# A nanobody against a Halobacillus DUF664 protein

The surface this nanobody covers on its target, a DUF664 domain-containing protein from Halobacillus, combines a stretch of helices with neighbouring loops and strands. Hydrophobic side chains lie there among polar and acidic ones. All structures and binding effects described here are computed predictions, not measurements.

Target sequence, possibly one domain of the protein: MALIFYEVESEKAFTSKIGELVWMMNHVRSVTVEEVRYLTVEALDQREDGGNSIGALLLHTAAIEYVHQVISFEHRDLNEKEAEQWGAALTLGEDAAEAIHSRPASFYIKQLEDVRSGTLERLKEKGDEWLFEQRTWPNGLVHNPYYLWFHVMEDEINHRGQIRALVRKSKSMN

Starting nanobody: QVQLVETGGGLVQPGGSLRLSCTASGFTFGVYPATWYRQAPGKQRELVAVISPGGGTTNYTDSVRGRFTISRDNTKNMVYLQMNSLKPEDTAVYYCNVGSADSWGQGTQVTVSS

The two are predicted to dock like this:
């Protein structure tokens, strides 16, 4: 059994609150990766009628994190090239089903790792005060980078529940 | 830019129901919270309902709580407002907005006859 730590602490190389956020993000990610690491291509591609595959949900997780890099660090939405690269994964549904399939678990895990590496490099440049920088969306709703990065974890945890349901269904059909 | 199209309005009797739909353009729809606003004649546009990006958290202005339900489908870039137990006071043009949109759609007229 792998040793699991349940004491949130600030990850090194980051300021106090950012380091705690990084710890939580990495913990959530480690659980996600362990759910999928040994799945076959067939299991990763399996979907219920009208649903999303595990592969699509994993790439969605990477895409959501990437978009939050752009929004939170660069104060913009995706450009056309970025939308072309990530659009199917962001939207999910039939576009994802058509575009995202026939890849091993190592492909999805590498996408998650590559995006996370970019996140961590950018977070190292920030102090805790950045997390509380007040921002307002055009529709008048107030938020901050802390909410944005909490939401990245929230989205991953939610989709991990969907992934777990698909994994159970795949095993019961064997 | 994000384009917004509201549909589903109409004339309905008090106590009736309507379902509004909003179509939004773009690939980042699911990243932003979505809102419904309404504007009655001679009044300011007011927030009616909010839904979180993932759809798990909703909130409502007090006058519609328990009667209206906001929902979304991120795979179709859709936001909905189910309106039940309609009252004459609900008569307004209804607008949706998504956190990334900096302009309004045409809106959809809801008229509840007294």
């Amino acid at each position: 059994m792998a040793l699991i730590f349940y004491e949130v602490e600030s990850e090194k190389a980051f300021t106090s609150k950012i380091g705690e956020l990084v710890w939580m993000m990495n913990h959530v990610r480690s659980v996600t990766v362990e759910e999928v690491r040994y799945l076959t291509v067939e299991a990763l591609d399996q979907r219920e009628d009208g649903g999303n595959s595990i592969g699509a949900l994993l790439l969605h997780t990477a895409a959501i994190e990437y978009v939050h890099q752009v929004i939170s660090f660069e104060h913009r939405d995706l450009n056309e090239k970025e939308a072309e690269q990530w659009g199917a994964a962001l939207t999910l549904g039939e576009d994802a089903a058509e575009a995202i399939h026939s890849r091993p678990a190592s492909f999805y895990i590498k996408q998650l790792e590559d995006v996370r590496s970019g996140t961590l490099e950018r977070l190292k440049e920030k102090g805790d005060e950045w997390l509380f920088e007040q921002r307002t969306w055009p529709n008048g709703l107030v938020h901050n980078p802390y909410y944005l990065w909490f939401h990245v974890m929230e989205d991953e945890i939610n989709h991990r529940g969907q992934i777990r349901a698909l994994v159970r269904k795949s095993k019961s059909m064997n | 830019q994000v384009q917004l199209v509201e549909t589903g309005g109409g004339l309905v009797q008090p106590g009736g129901s309507l379902r509004l739909s909003c179509t939004a353009s773009g690939f980042t729809f699911g990243v932003y919270p979505a809102t419904w606003y309404r504007q009655a004649p001679g009044k300011q546009r007011e927030l009616v309902a909010v839904i979180s990006p993932g759809g798990g958290t909703t909130n409502y202005t007090d006058s519609v709580r328990g009667r209206f339900t906001i929902s979304r489908d991120n795979t179709k870039n859709m936001v909905y407002l189910q309106m039940n137990s309609l009252k004459p006071e609900d008569t307004a043009v209804y607008y949706c907005n998504v956190g990334s949109a900096d302009s309004w759609g045409q809106g959809t007229q809801v008229t509840v006859s007294s």

Numbering runs sequentially along each chain, without an antibody scheme. Each step is compared with the baseline, the best design so far.

## Around the target's Asn139 and His151

With isoleucine in place of Asn97, would the nanobody lose grip on the target? No, its grip is predicted to tighten, and this becomes the baseline. Both side chains at this CDR3 position rest against the target's Asn139. The partner is unchanged, so the gain may come from a snugger fit, or from no longer partly burying a polar amide.

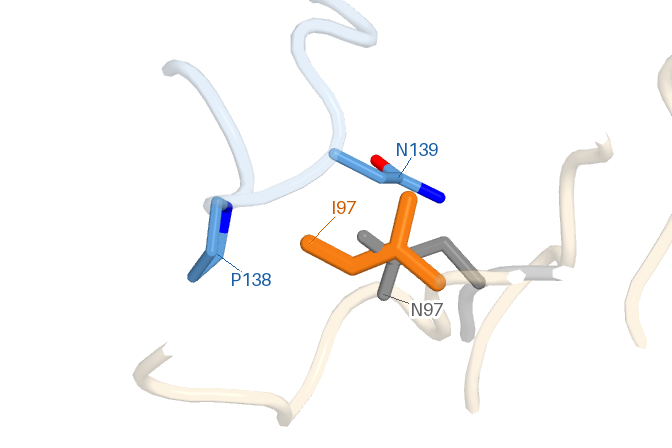
Isoleucine in place of Asn97, near the target's Pro138 and Asn139, with the old side chain gray, the new one orange and target residues blue. Dashes in these pictures mark polar contacts in a single prediction; some don't hold up in repeat predictions, and the text doesn't count them.

What follows from methionine in place of Val50 and arginine in place of Gly99? Decline, predicted to be steep, so the baseline stands. Val50 in CDR2 lies against the target's Leu141, while Gly99 in CDR3 just grazes its Trp137, Pro138 and Asn139. The variant has no reliable modelled pose. Either longer side chain could crowd this patch.

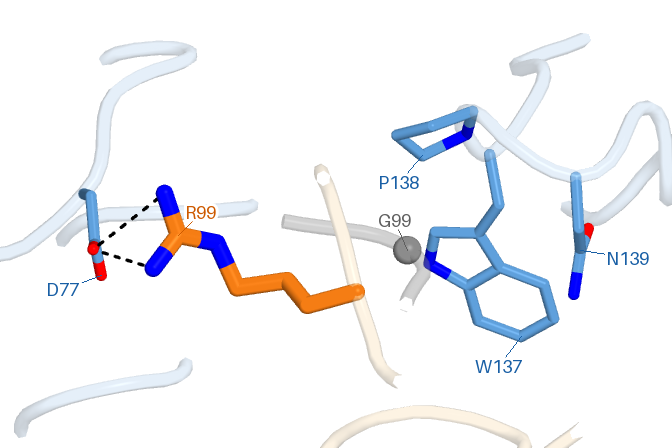
Arginine in place of Gly99, with the target's Trp137, Pro138 and Asn139.

What is the effect of threonine in place of Val31 and tyrosine in place of Pro53? Strongly negative for predicted binding, and neither is kept. In the baseline, Val31 of CDR1 meets the target's Val67, and Pro53 of CDR2 meets its His151. One replacement adds polarity to a hydrophobic contact, and the other trades a compact, rigid ring for a bulky one. Without a dependable pose, their shares are unclear.

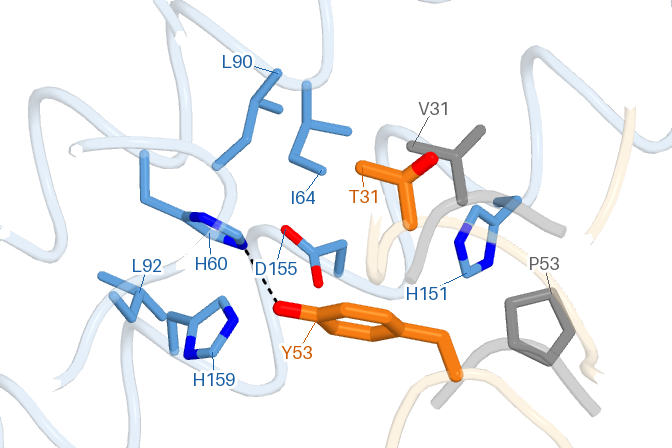
Threonine in place of Val31 and tyrosine in place of Pro53, with target residues including Ile64, Leu90 and His151.

Does methionine in place of Gly99, on its own, damage the interface? Yes, binding is expected to suffer badly, and glycine stays. No convincing pose emerges, although the glycine only brushes the target. CDR3 may lack room for a side chain beside the target's Trp137 to Asn139, or may need a backbone shape that glycine adopts easily.

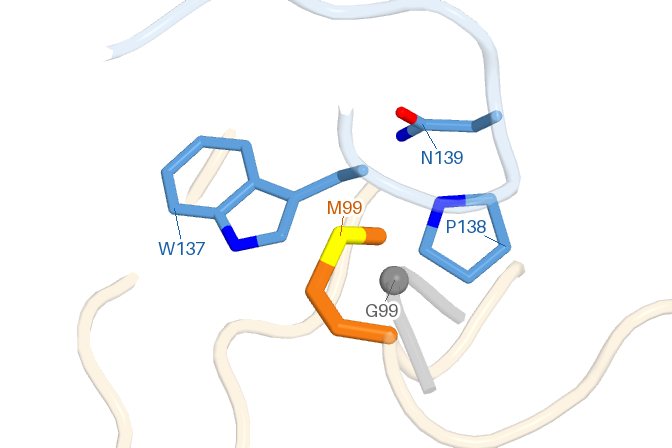
Methionine in place of Gly99, beside the target's Trp137, Pro138 and Asn139.

## CDR1 along the helices

Would lysine in place of Phe27 and valine in place of Gly30 loosen the hold? No, the modelled hold tightens, and both CDR1 replacements join the baseline. Lysine keeps the phenylalanine's contacts with the target's Ala83 and Gly87 and adds a salt bridge to its Asp95. Valine reaches the target's Leu90, where glycine has no steady partner. Charge pairing and hydrophobic packing could each contribute.

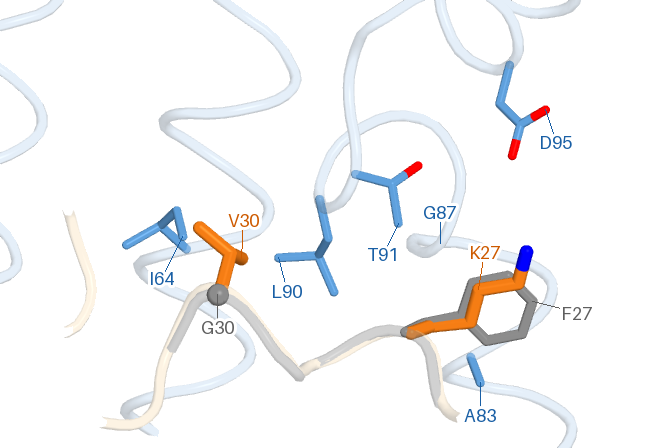
Lysine in place of Phe27 and valine in place of Gly30, with the target's Ala83, Gly87, Leu90 and Asp95.

What verdict describes isoleucine in place of Thr28 with threonine in place of Ala34? Decline, and a large one in the prediction, so both CDR1 replacements are dropped. Thr28 nestles against the target's Val67, Asp77 and Leu78 and hydrogen-bonds to Asp77, while Ala34 hardly reaches the target's Asn139. Isoleucine has no hydroxyl for that bond, but the pose is uncertain, and added bulk at position 34 may also matter.

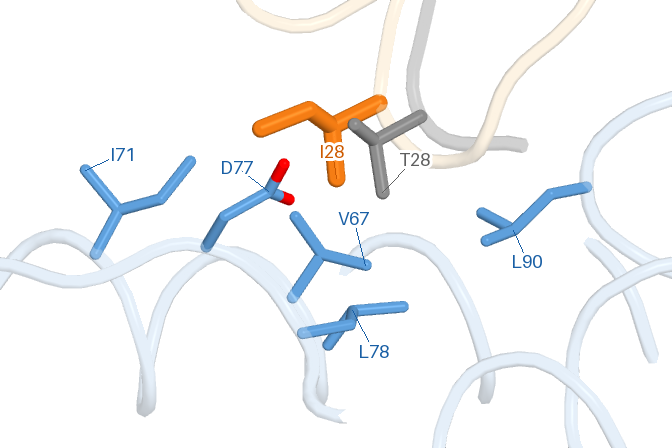
Isoleucine in place of Thr28, with the target's Val67, Asp77 and Leu78.

How does phenylalanine in place of both Thr28 and Tyr32 affect binding? Very negatively, by prediction, and the baseline is unchanged. Tyr32, also in CDR1, lies against the target's Ile71, Asp77 and Trp137 and, like Thr28, hydrogen-bonds to Asp77. The variant lacks both hydroxyls and finds no trustworthy pose. Leaving the carboxylate without these partners is one plausible cost, and crowding at position 28 is another.

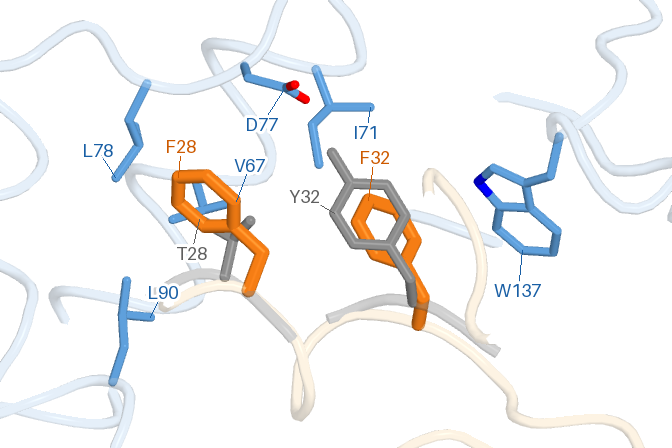
Phenylalanine in place of Thr28 and Tyr32, with the target's Ile71, Asp77, Leu78 and Trp137.

Is the interface harmed by phenylalanine in place of Lys27 and tyrosine in place of Val31? Yes, predicted binding suffers greatly, and neither is retained. Phenylalanine cannot form the salt bridge to the target's Asp95, and tyrosine is much larger than the valine now lodged against the target's Val67 and His68. The pose becomes unreliable. Earlier designs dock with Phe27, which casts suspicion on the tyrosine without isolating it.

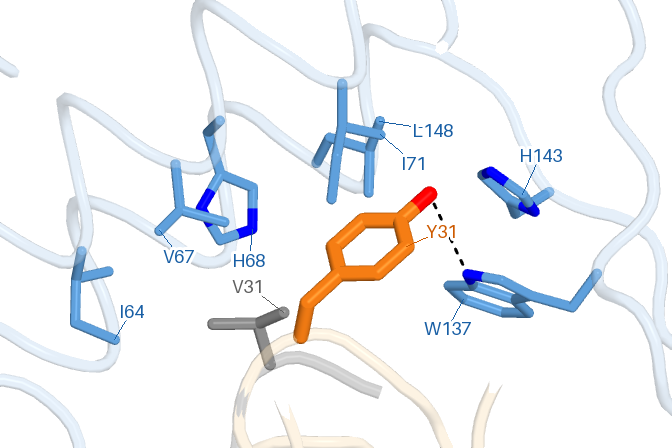
Tyrosine in place of Val31, with the target's Val67, His68 and Ile71.

With threonine in place of Lys27 and leucine in place of Val31, would the grip weaken? Yes, the computed grip loosens sharply, so the baseline holds. Threonine hydrogen-bonds to the target's Asp77 but gives up lysine's contacts with Ala83, Gly87 and Asp95. Leucine adds the target's Ile71 to valine's partners. Meanwhile the binder's Thr28 loses its packing against Val67, Asp77 and Leu78, suggesting that the new contacts come at the price of a shifted CDR1.

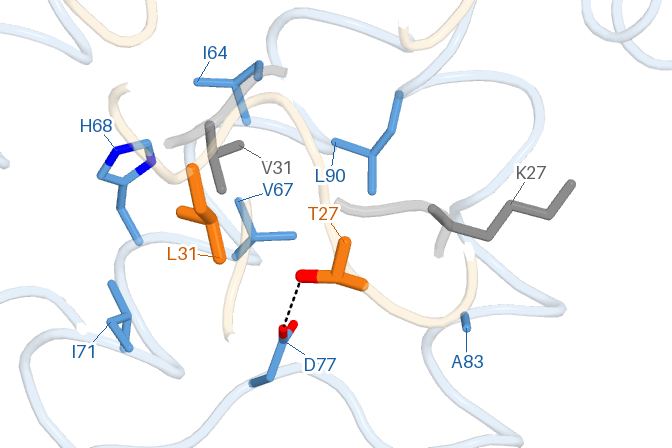
Threonine in place of Lys27 and leucine in place of Val31, with the target's Val67, His68, Ile71, Asp77 and Ala83.

## CDR3 and CDR1 near the target's Asp77 and Trp137

What comes of threonine in place of Val98 and glycine in place of Ser100? Improvement, as predicted, and both CDR3 replacements are carried forward. Valine skims the target's Asn139, and threonine skims Pro138 as well. Serine's faint touch on the target's Asp77 disappears with glycine. Such marginal contacts do not explain the gain.

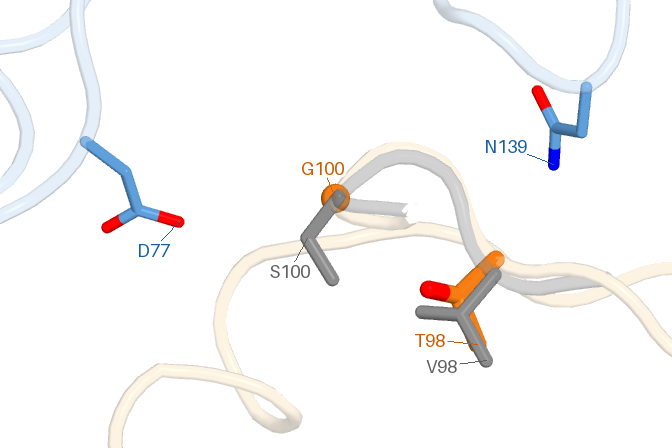
Threonine in place of Val98 and glycine in place of Ser100, with the target's Asp77 and Asn139.

What does aspartate in place of Tyr32 do to binding? The predicted effect is strongly negative, and tyrosine remains. Aspartate only grazes the target's Trp137, losing the contacts with Ile71 and Asp77. The binder's Thr28 also loses its Asp77 hydrogen bond and Leu78 contact, while Lys27 trades the target's Gly87 for Leu78. Tyrosine's ring and hydroxyl seem to anchor the loop, a job for which a short acid near another acid is poorly suited.

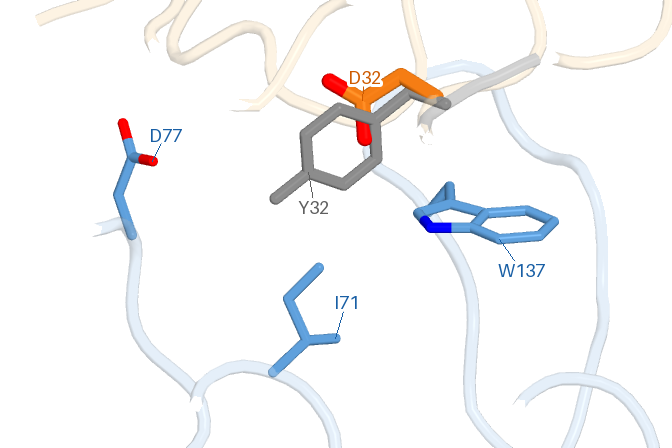
Aspartate in place of Tyr32, with the target's Ile71, Asp77 and Trp137.

Do isoleucine in place of Val30 and asparagine in place of Tyr32 damage the interface? Yes, modelled binding falls a long way, and both are set aside. Isoleucine makes only glancing contact with the target's His60, Ile64 and Leu90, whereas valine sits against Leu90. Asparagine retains just a touch of the target's Trp137, and the binder's Lys27 leaves Gly87. This neutral residue loses the same contacts as aspartate, suggesting that position 32 needs reach and a ring, though isoleucine may share the cost.

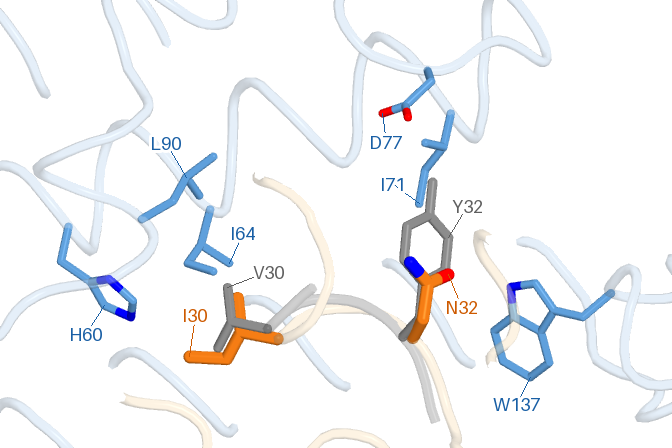
Isoleucine in place of Val30 and asparagine in place of Tyr32, with the target's Ile64, Ile71, Asp77, Leu90 and Trp137.

Would asparagine in place of Gly99 and proline in place of Ala101 cost the binder its grip? Yes, the expected grip is far looser, and the baseline stays. Both new CDR3 residues merely brush the target's Pro138, as alanine does, and glycine's light contacts with Trp137 and Asn139 vanish. In CDR1, Thr35 and the backbone of Pro33 lose hydrogen bonds to the target's Asn139. A reshaped CDR3 may disturb that neighbouring network.

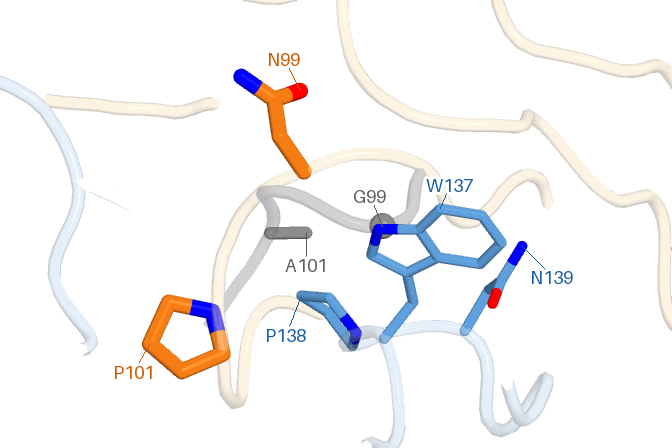
Asparagine in place of Gly99 and proline in place of Ala101, with the target's Trp137, Pro138 and Asn139.

## Contacts with the target's strands and loops

Which word sums up arginine in place of Thr35 with histidine in place of Pro53? Decline, predicted to be severe, so neither is adopted. Thr35 in CDR1 hydrogen-bonds to the target's Asn139 and leans on its Leu141, while Pro53 in CDR2 meets its His151. No credible pose is found. Both sites may need compact residues, but the two replacements cannot be judged separately.

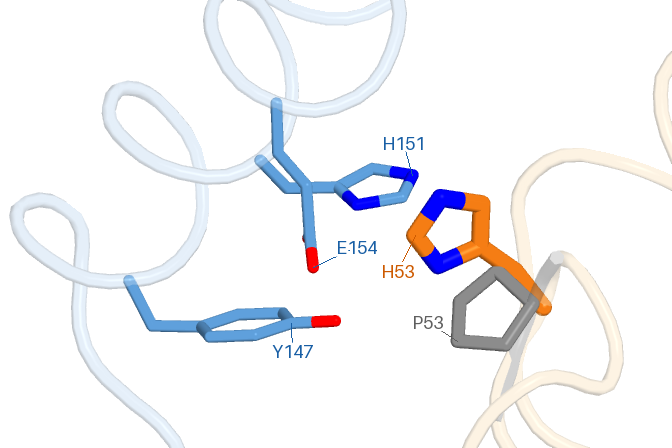
Histidine in place of Pro53, laid onto the baseline's pose, with the target's Tyr147, His151 and Glu154.

What is the effect of threonine in place of Ile97? Markedly negative in the computation, and isoleucine stays in CDR3. Both residues rest on the target's Asn139, so the contacts alone do not account for the drop. Since isoleucine outperforms both asparagine and threonine, nonpolar bulk probably matters here.

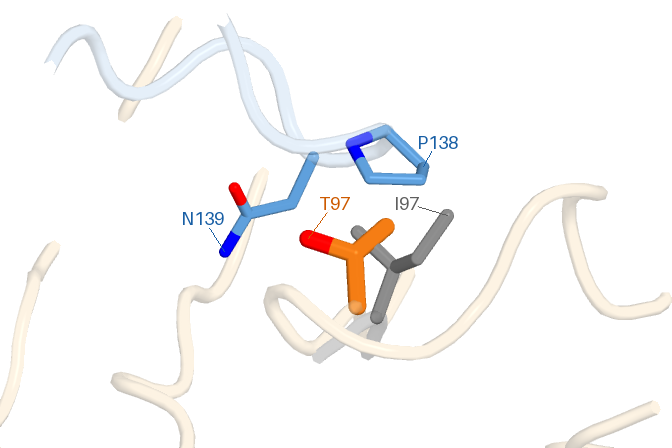
Threonine in place of Ile97, near the target's Pro138 and Asn139.

Do glutamate in place of Thr28 and valine in place of Ile97 hurt the interface? Yes, binding is predicted to suffer heavily, and neither is kept. In CDR1, glutamate gains a hydrogen bond to the backbone of the target's Leu78, but loses the Val67 contact and the Asp77 hydrogen bond, and brings a negative charge close to Asp77. The binder's Lys27 also leaves Ala83. In CDR3, valine keeps the contact with the target's Asn139 and adds a backbone hydrogen bond. Repulsion is a likely cause, though valine's smaller size may contribute.

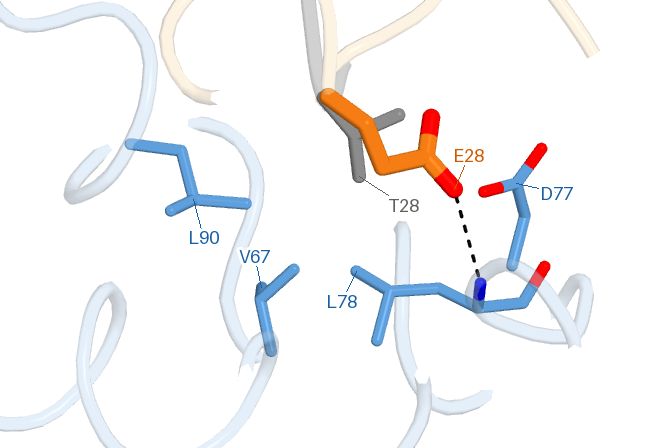
Glutamate in place of Thr28, with the target's Val67, Asp77 and Leu78.

## The interface as a whole

The best design carries Lys27, Val30, Ile97, Thr98 and Gly100. It has a confidently modelled interface and is predicted to bind far better than the starting nanobody.

Its sequence: QVQLVETGGGLVQPGGSLRLSCTASGKTFVVYPATWYRQAPGKQRELVAVISPGGGTTNYTDSVRGRFTISRDNTKNMVYLQMNSLKPEDTAVYYCITGGADSWGQGTQVTVSS

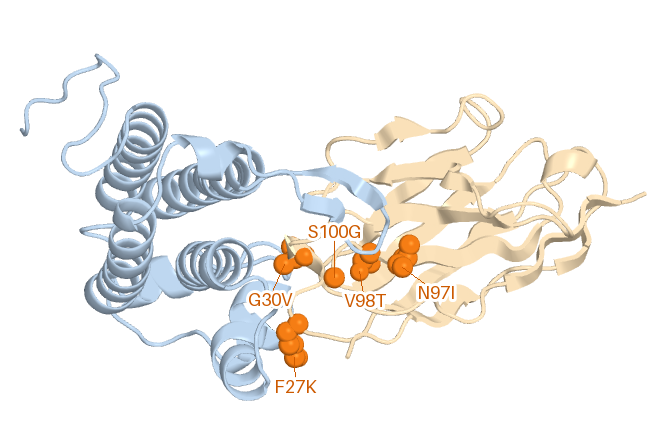
The final complex, with the target pale blue, the binder pale orange and the side chains that differ from the start as orange spheres.

The predictions favor an interface carried mainly by CDR1. The binder's Thr28 and Tyr32 offer hydroxyls to the target's Asp77, with the tyrosine ring spanning Ile71 and Trp137. Valines at binder positions 30 and 31 suit the target's Leu90, Val67 and His68. Lys27 covers the target's Ala83 and Gly87, although its salt bridge to Asp95 is not seen in the final model.

Around the target's Asn139 and Leu141, the predictions favor nonpolar Ile97, glycine at 99, hydrogen bonds from Thr35, framework Tyr37 and the Pro33 backbone, and compact packing from Pro33 and Val50. The binder's Pro53 supplies a small ring against the target's His151.

The clearest things to avoid are a long side chain at binder position 99, a short acid at 32 and a small polar residue at 97. On evidence from paired replacements only, the predictions also disfavor losing the hydroxyl or adding negative charge at 28, and extra bulk at 31, 35, 50 or 53.